A nanobody against MoaC from Pyrobaculum aerophilum

How does a small protein get a grip on a surface crowded with lysines? Their side chains are long, mobile and comfortable in water, and at this site they are interspersed with acidic residues and a few nonpolar ones. The surface belongs to MoaC, the probable cyclic pyranopterin monophosphate synthase of Pyrobaculum aerophilum, and our binder is a nanobody of 117 residues. Every structure here, and every gain, loss or tie in binding, is estimated by computation rather than measured.

The target sequence is: MIVDISKKPDVFRYARASANADVKKCNTAVAAKAATVASRYLPFLHPLPLSATAWCKDGKFYVEGIAHWQTGVEMDVLFGVLVGLLGSGAVKIENLRVEIKQKQTTPPIIENVNTSEAPITREGDLVASAYGRMKVVNLDIVKNPVEKGHPIYAAQTAAALNAKRLCELLGGPCPSVQHFKIEIITSDSVEVRTFIKARDITPAPEALFSAGVALLTIWDMIKKYEKDENGQYPYTYISELHLD

The starting nanobody is: EVQLVESGGGLVQPGGSLTLSCAASGFTFSSYDLAWYRQAPGKKRELVAYIQEGGNIIYMKSVKGRFTISRDNAKNSVYLQMNSLRAEDTAVYYCAADYNSDFIDYWGQGTLVTVSS

In silico complex, binder last:
């Protein structure tokens, strides 16, 4: 279910997300673009008129966004970081998290930085596997239906659809997916493993993307229970996301 | 003018019970999710129990099986039945109203619960 927000007023919504990754050149243009269309990929996000900026510094990749709208933008900027890092050639991503989200009556200040592009390298095996782990406060909620639906089943579906859709965001040659498999386990965290076979070019970015989308879909579906009194996520984040 | 007013806090012995009440006014109560949060001295405010507009209920692990949240839309009220109380349940308890899961829209002023012998 996409939650009913018809009675909420427009206010300025701000969020900044980040992750650690070792990349040679940051694709901040792809990250900013991806954030603006995140609701087309994460199934329960409300569409909104997002302005987004991305940059990297000292081994961290950042996306921030603003909307004058009825809903927050933290999931959109998290998605922007994920896609931006994949567009930058990352094979290991750590600590993908919301640094801050805010709601205010006056426009927030976003400092613009120069954007950059990087070509995506598609070297690698035609079979790829990825692993992701997300820390959450409320593991029991992940196992049960919530307002938006069942988190695990929704994540499996969202991941399968998105395994075929990363090229819409990155451009360039696209793998033809021949097989997709996903496993989601709740231990002391939410763990995901994806497996993809493709024709002609490596699906390694798609293995990472589908794993990340699964975790972000779960996060979005449980986020009302994960936030603290200030609306922040101090204990909810994707701790690791990497190729096997 | 929105108000959330908690009542029912007090001193209780370990193993005892208390019922907290929160009376709401100034908004369409039946359209909101309701929650109880608590804040112990020197600690961050944490979620205790959450009841959705549609009736779905979530409890934190530390209180599951001991606490029961309920709502009465006709009386614009949300309740927390606290049983088998422990010293670690000592905190100020806050009523909260949440419309779209973005931020808590309204907070009450809090009611103190002290569990000691």
């Amino acid at each position: 279910m996409i939650v009913d927000i018809s009675k909420k007023p427009d206010v300025f919504r701000y969020a900044r997300a980040s992750a650690n990754a070792d990349v040679k050149k940051c694709n901040t243009a792809v990250a900013a673009k991806a954030a603006t269309v995140a609701s087309r990929y994460l199934p329960f996000l409300h569409p909104l008129p997002l302005s987004a900026t991305a940059w990297c510094k000292d081994g961290k990749f950042y996306v921030e966004g603003i909307a004058h709208w009825q809903t927050g933008v933290e999931m959109d900027v998290l998605f922007g970081v994920l896609v931006g890092l994949l567009g930058s050639g990352a094979v290991k991503i750590e600590n993908l998290r919301v640094e801050i989200k805010q709601k205010q009556t006056t426009p927030p200040i976003i400092e613009n930085v120069n954007t950059s592009e990087a070509p995506i390298t598609r070297e690698g095996d035609l079979v790829a596997s990825a692993y992701g782990r997300m820390k959450v406060v409320n593991l029991d909620i992940v196992k049960n239906p919530v307002e938006k639906g069942h988190p695990i089943y929704a994540a499996q579906t969202a991941a399968a659809l998105n395994a075929k859709r990363l090229c819409e965001l990155l451009g360039g040659p696209c793998p033809s997916v021949q097989h997709f498999k996903i496993e989601i386990i709740t231990s002391d965290s939410v763990e995901v493993r994806t497996f993809i076979k493709a024709r002609d070019i490596t699906p390694a970015p798609e293995a990472l993307f589908s794993a990340g989308v699964a975790l972000l879909t779960i996060w979005d579906m449980i986020k009302k229970y994960e936030k603290d009194e200030n609306g922040q996520y101090p204990y909810t984040y994707i701790s690791e996301l990497h190729l096997d | 003018e929105v108000q959330l007013v908690e009542s029912g806090g007090g001193l209780v012995q370990p193993g005892g019970s208390l019922t907290l009440s929160c009376a709401a006014s100034g908004f369409t109560f039946s359209s909101y999710d309701l929650a109880w949060y608590r804040q112990a001295p020197g600690k961050k405010r944490e979620l205790v129990a959450y009841i959705q507009e549609g009736g779905n209920i979530i409890y934190m692990k530390s209180v599951k099986g001991r606490f029961t949240i309920s709502r009465d839309n006709a009386k614009n009220s949300v309740y927390l039945q606290m049983n088998s109380l422990r010293a670690e349940d000592t905190a100020v308890y806050y009523c909260a109203a949440d419309y779209n899961s973005d931020f808590i829209d309204y907070w009450g002023q809090g009611t103190l619960v002290t569990v000691s012998s």

Residues are numbered sequentially along each chain, without an antibody numbering scheme. In the starting model, the nanobody's second binding loop, CDR2, and the nearby framework lie against the target's helical residues Ile141, Lys224 and Tyr225. The third loop, CDR3, reaches the target's N-terminal loop, the strand from Lys101 to Lys103, and the loop around Lys227. Each candidate is made from the current lead and compared with it, beginning with this starting design.

We begin in CDR3 by assessing aspartate 105 to tyrosine, and this candidate is predicted to bind less strongly than the current lead. The binder's Asp105 forms a salt bridge with the target's Lys8. Tyrosine removes the charge and adds a bulky ring, so losing that pairing is a plausible cause, although the model cannot place this candidate reliably. Asp105 stays.

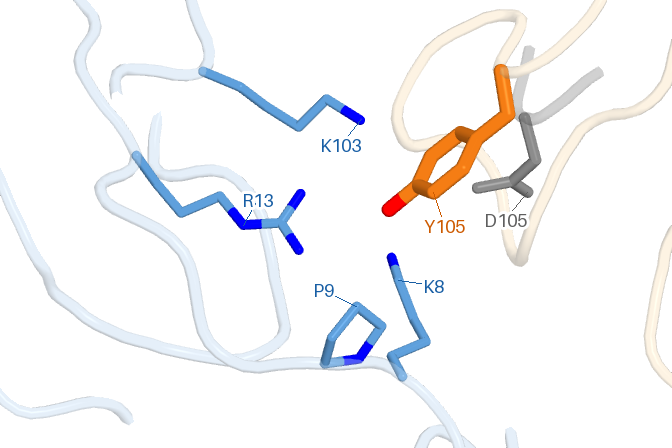
Aspartate 105 to tyrosine, with the old side chain in gray, the new one in orange, and the target's Lys8, Pro9, Arg13 and Lys103 in blue. The close-ups each come from a single predicted structure, whose polar contacts are dashed; a bond that most other predictions lack is treated as absent in the text.

On the matter of aspartate 98 to methionine, also in CDR3, predicted binding suffers. The binder's Asp98 pairs with the target's Lys227. Methionine is flexible and could lie along a lysine's carbon chain, but it offers nothing to the charged tip. With no dependable structure for this candidate, that explanation is only an inference.

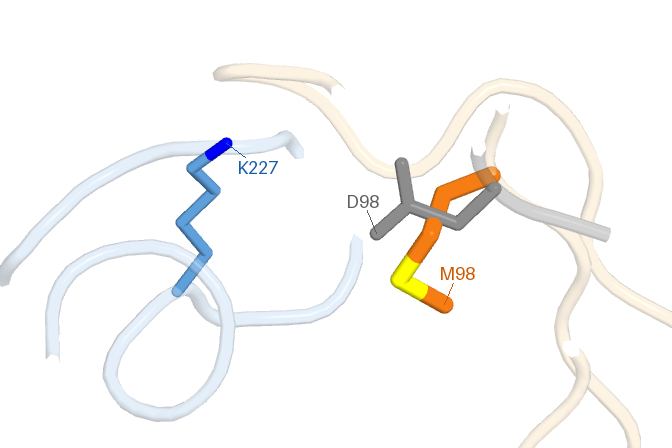
Aspartate 98 to methionine, shown with the target's Lys227.

My guess, from the computation, is that aspartate 98 to glutamine weakens binding. Glutamine is polar and could accept a hydrogen bond from the target's Lys227, but it cannot replace the salt bridge. Again the bound arrangement is uncertain, though the result suggests that polarity alone is not enough here.

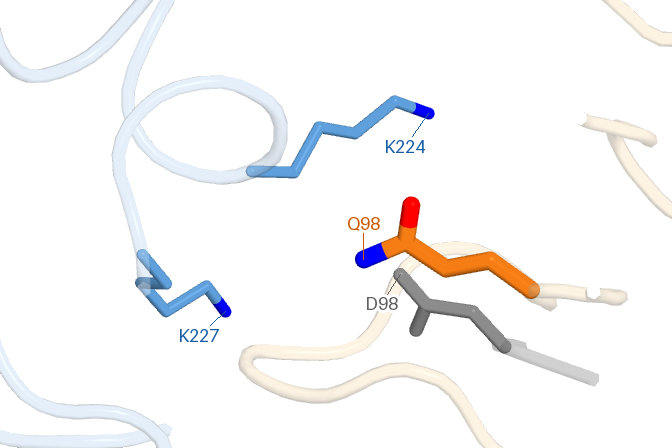
Aspartate 98 to glutamine, shown with the target's Lys224 and Lys227.

Should aspartate 98 to glutamate be adopted, the target is predicted to be held more tightly. Both acids form the salt bridge with the target's Lys227, and glutamate's extra methylene may let it do so with a more comfortable geometry. Glutamine and methionine have similar reach, so length seems to help only when it carries a negative charge. This candidate becomes the current lead.

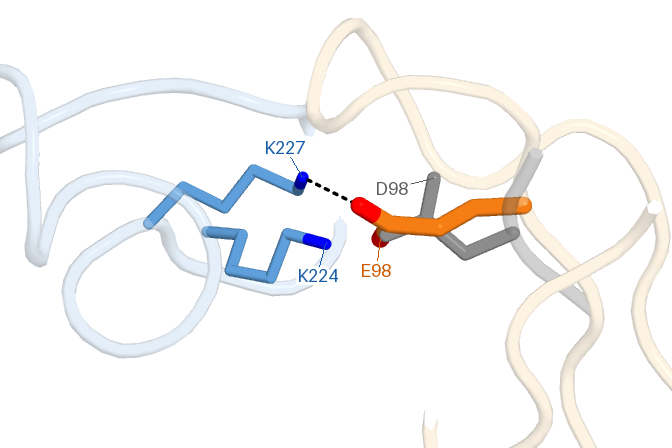
Aspartate 98 to glutamate, shown with the target's Lys224 and Lys227.

For the glutamate 53 to tyrosine candidate, in CDR2, we'd expect binding to be on par with the current lead's. The binder's Glu53 has no lasting contact with the target, whereas tyrosine rests against the target's Glu147 and hydrogen bonds to it. Elsewhere some packing is exchanged, and the binder's Asp105 loses a salt bridge with the target's Lys103. The gains and losses may simply cancel, and we keep Glu53.

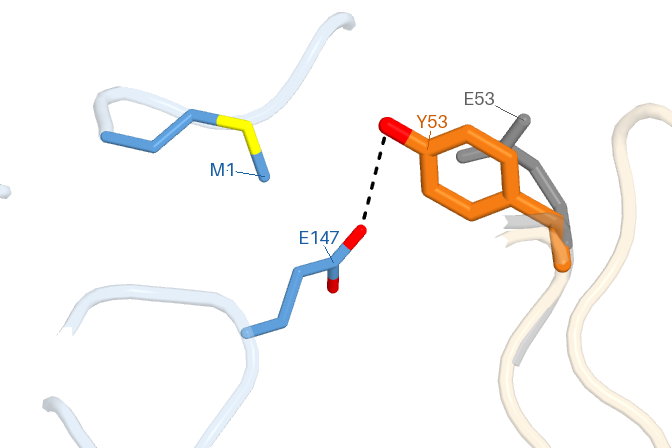
Glutamate 53 to tyrosine, shown with the target's Met1 and Glu147.

If the mutation serine 101 to valine is made in CDR3, the nanobody is predicted to bind worse. In the current lead, Ser101 touches the target's Lys224 and hydrogen bonds to it. Valine has no hydroxyl and sits instead against the target's Ile5 and Lys8. New hydrogen bonds form along that N-terminal loop, but the binder's Leu47, Ile58 and Met60 lose their packing against the target's Tyr225, Ile141 and Asn138, respectively. The nanobody appears to favor one side of the site at the other's expense.

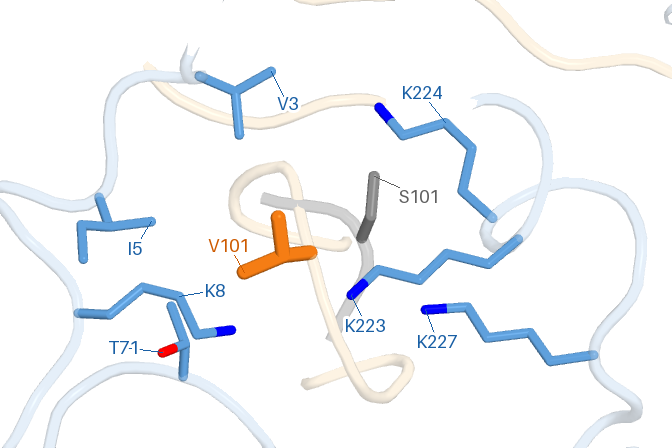
Serine 101 to valine, shown with target residues including Ile5, Lys8 and Lys224.

When we assess serine 101 to methionine, the candidate is predicted to bind far less strongly than the current lead. Methionine cannot stand in for the serine hydroxyl at the target's Lys224, and it brings a long nonpolar chain into highly charged surroundings. That mismatch is a reasonable suspect, but there is no trustworthy model of the complex to check it against.

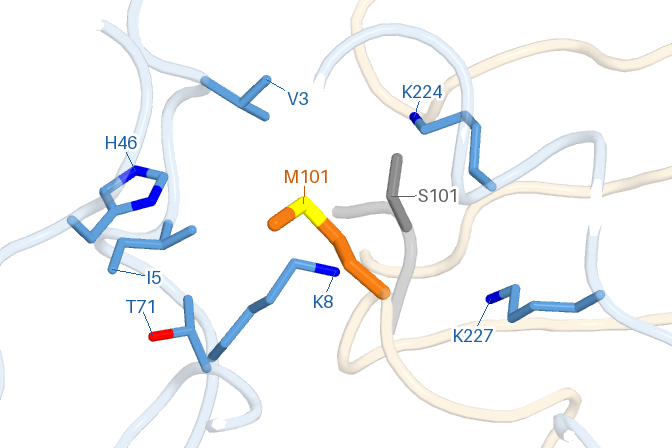
Serine 101 to methionine, shown with target residues including Lys8, Lys224 and Lys227.

As for serine 101 to glutamate, predicted binding improves. The binder gives up the serine's hydrogen bond, but Glu101 lies against the target's Val3, Lys223 and Lys224 and forms a salt bridge with its Lys148. These gains apparently outweigh having the target's Asp220, a like charge, close by. Set beside valine and methionine, this suggests that filling the space pays when the side chain also answers the surrounding lysines. Glu101 joins Glu98 in the current lead.

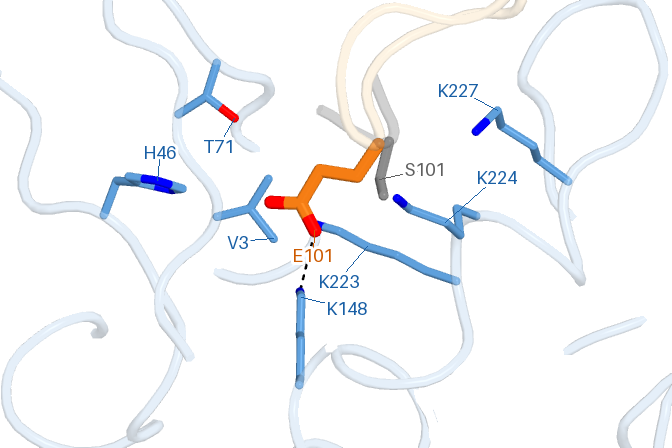
Serine 101 to glutamate, shown with target residues including Val3, Lys148, Lys223 and Lys224.

My expectation is that asparagine 100 to glutamine, one position back in CDR3, weakens binding. The binder's Asn100 touches the target's Val3 and hydrogen bonds to the backbone of its Asp4. Glutamine keeps both contacts and adds others, including some with the target's Lys8. However, the binder's Tyr99 loses its backbone hydrogen bond to that lysine, and the target's Glu147 loses a hydrogen bond from the binder's Gln52 while ending up near the binder's Glu101. The longer side chain may gain its contacts by disturbing its neighbors.

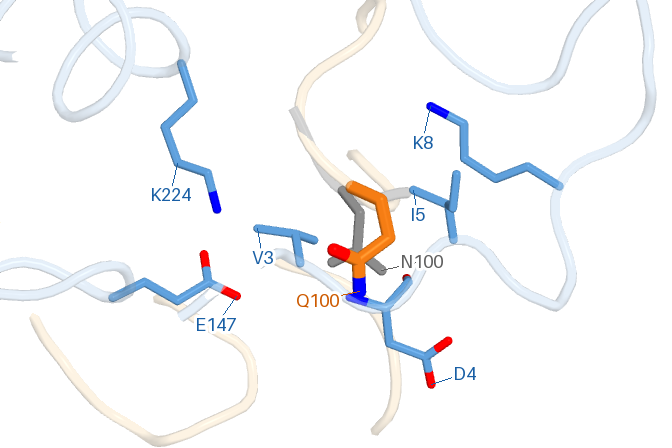
Asparagine 100 to glutamine, shown with target residues including Val3, Asp4, Lys8 and Glu147.

Should isoleucine 58 to valine and asparagine 100 to glycine be adopted together, the target is predicted to be held far more tightly. In CDR2, Val58 covers the same target residues as isoleucine, Ile141 and Tyr225. In CDR3, Gly100 gives up the asparagine's contacts and makes a backbone hydrogen bond to the target's Lys224, while the binder's Glu101 gains a salt bridge with the target's Lys223. Glycine's flexibility may let the loop settle more closely, but neither mutation is tested alone, so neither can take the credit. Both pass into the current lead.

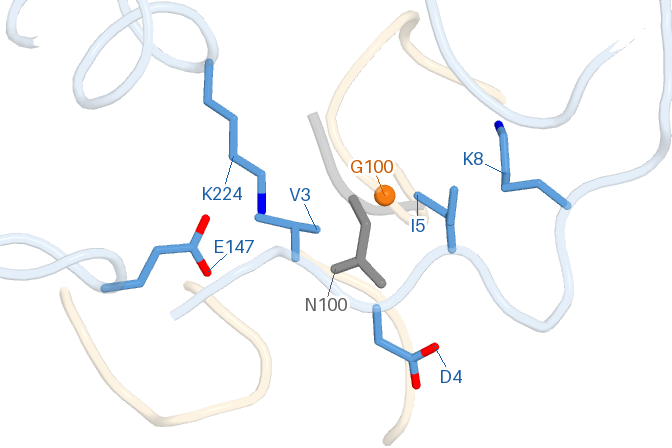
Asparagine 100 to glycine, shown with target residues including Val3, Asp4 and Lys224.

For the glutamine 52 to asparagine candidate, in CDR2, we'd expect binding to be stronger than the current lead's. The binder's Gln52 hydrogen bonds to the target's Glu147 and Tyr225 and also leans on that glutamate. The shorter asparagine keeps only the hydrogen bond to Glu147, and the binder's Gly100 loses its backbone bond to the target's Lys224. The contacts do not explain the gain, although a shorter amide may cost less to hold still. Asn52 is carried forward.

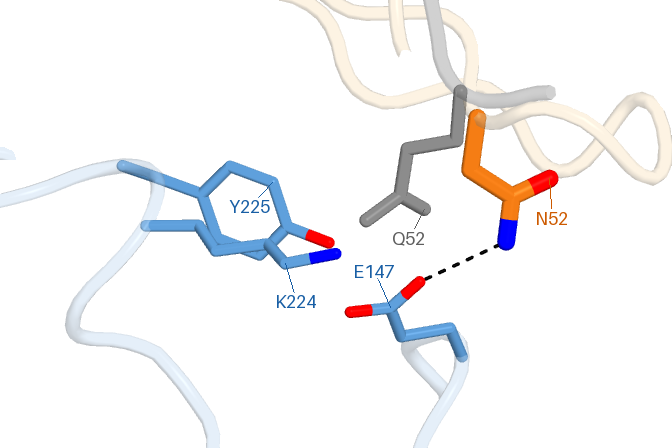
Glutamine 52 to asparagine, shown with the target's Glu147, Lys224 and Tyr225.

If we change valine 58 to phenylalanine, the nanobody is expected to bind worse. The ring keeps valine's contacts with the target's Ile141 and Tyr225 and also reaches its Asn138. But the binder's Asn52 and Asn56 lose contacts with the target's Glu147, and the binder's Lys64 loses a salt bridge with the target's Asp140. Despite a new hydrogen bond from the framework, the ring seems too bulky to let the surrounding surfaces meet as before. Val58 stays.

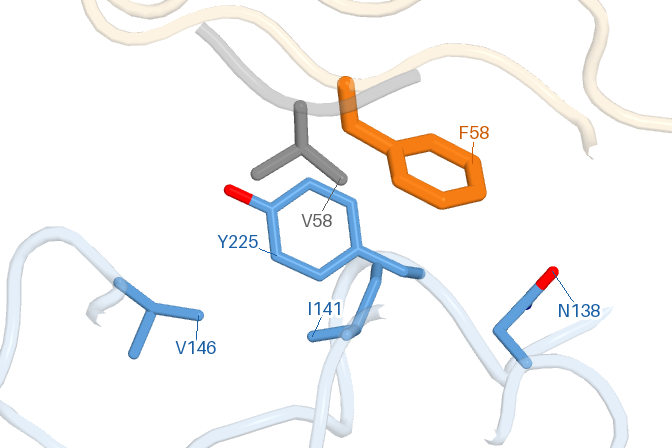
Valine 58 to phenylalanine, shown with the target's Asn138, Ile141, Val146 and Tyr225.

Assessed for binding to the target, the tyrosine 99 to histidine candidate is predicted to hold on less strongly than the current lead. Tyr99, in CDR3, lies along the target's Asp4, Ile5, Lys7 and Lys8, with hydrogen bonds to its Asp4, Ser6 and the backbone of Lys7. Histidine retains only the packing against those two lysines and a backbone bond to Lys8. The binder's Glu101 and Asp105 also lose salt bridges with the target's Lys223 and Lys8, respectively. The smaller ring probably cannot span this loop as tyrosine and its hydroxyl do, and we keep Tyr99.

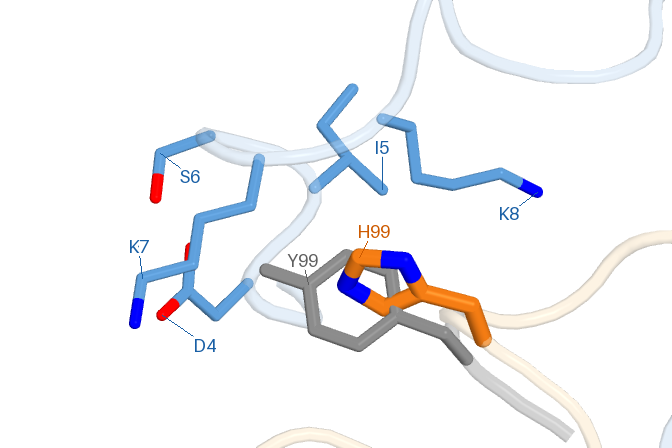
Tyrosine 99 to histidine, shown with the target's Asp4, Ile5, Ser6, Lys7 and Lys8.

On the matter of phenylalanine 103 to tryptophan, in CDR3, predicted binding is essentially unaffected. Either ring lies against the target's strand from Lys101 to Lys103 and its loop residues Asn230 and Gly231. Nearby, the binder's Gly100 and Asp102 gain hydrogen bonds while its Tyr99 and Glu101 lose contacts. The larger ring seems to be tolerated without finding any new partner, so Phe103 remains.

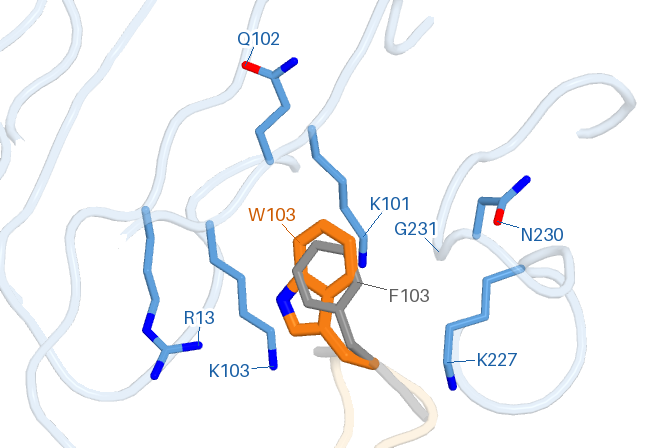
Phenylalanine 103 to tryptophan, shown with target residues including Lys101, Gln102, Lys103, Asn230 and Gly231.

The best design in the series therefore combines glutamine 52 to asparagine, isoleucine 58 to valine, aspartate 98 to glutamate, asparagine 100 to glycine and serine 101 to glutamate. It is predicted to bind far better than the starting nanobody, and its interface is modelled with confidence.

Its sequence is: EVQLVESGGGLVQPGGSLTLSCAASGFTFSSYDLAWYRQAPGKKRELVAYINEGGNIVYMKSVKGRFTISRDNAKNSVYLQMNSLRAEDTAVYYCAAEYGEDFIDYWGQGTLVTVSS

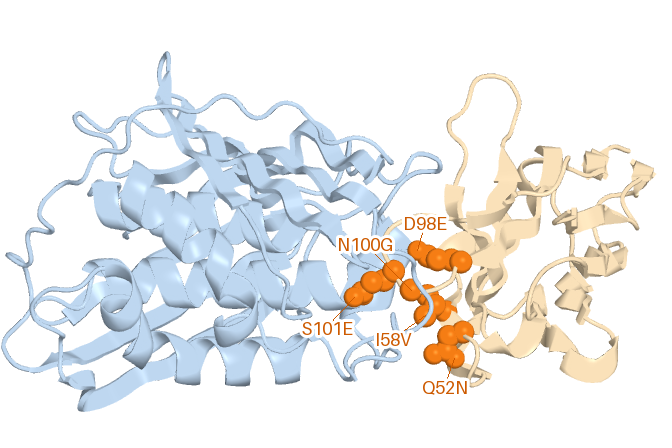
The whole final complex, with the target in pale blue, the binder in pale orange, and the side chains that differ from the start as orange spheres.

So what does this target want from a binder? The predictions favor an acidic CDR3: glutamate at 98 for the target's Lys227, glutamate at 101 for its Lys148 and Lys223, and aspartate at 105 for its Lys8. The binder's Asp102, never varied, pairs with the target's Lys8 and Arg13. Among these acids the predictions favor two aromatic rings, tyrosine at 99 along the target's N-terminal loop and either phenylalanine or tryptophan at 103 against its strand.

Elsewhere they favor compact residues: asparagine at 52 facing the target's Glu147, and valine at 58 with glycine at 100, which are supported only as a pair. The binder's Val58 shares the patch around the target's Tyr225 with its own Leu47 and Tyr50, both untested. What the predictions advise against is removing the charge at 98 or 105, placing a nonpolar side chain at 101, shrinking the ring at 99, and adding bulk at 58 or 100, where a residue's extra contacts can come at its neighbors' expense.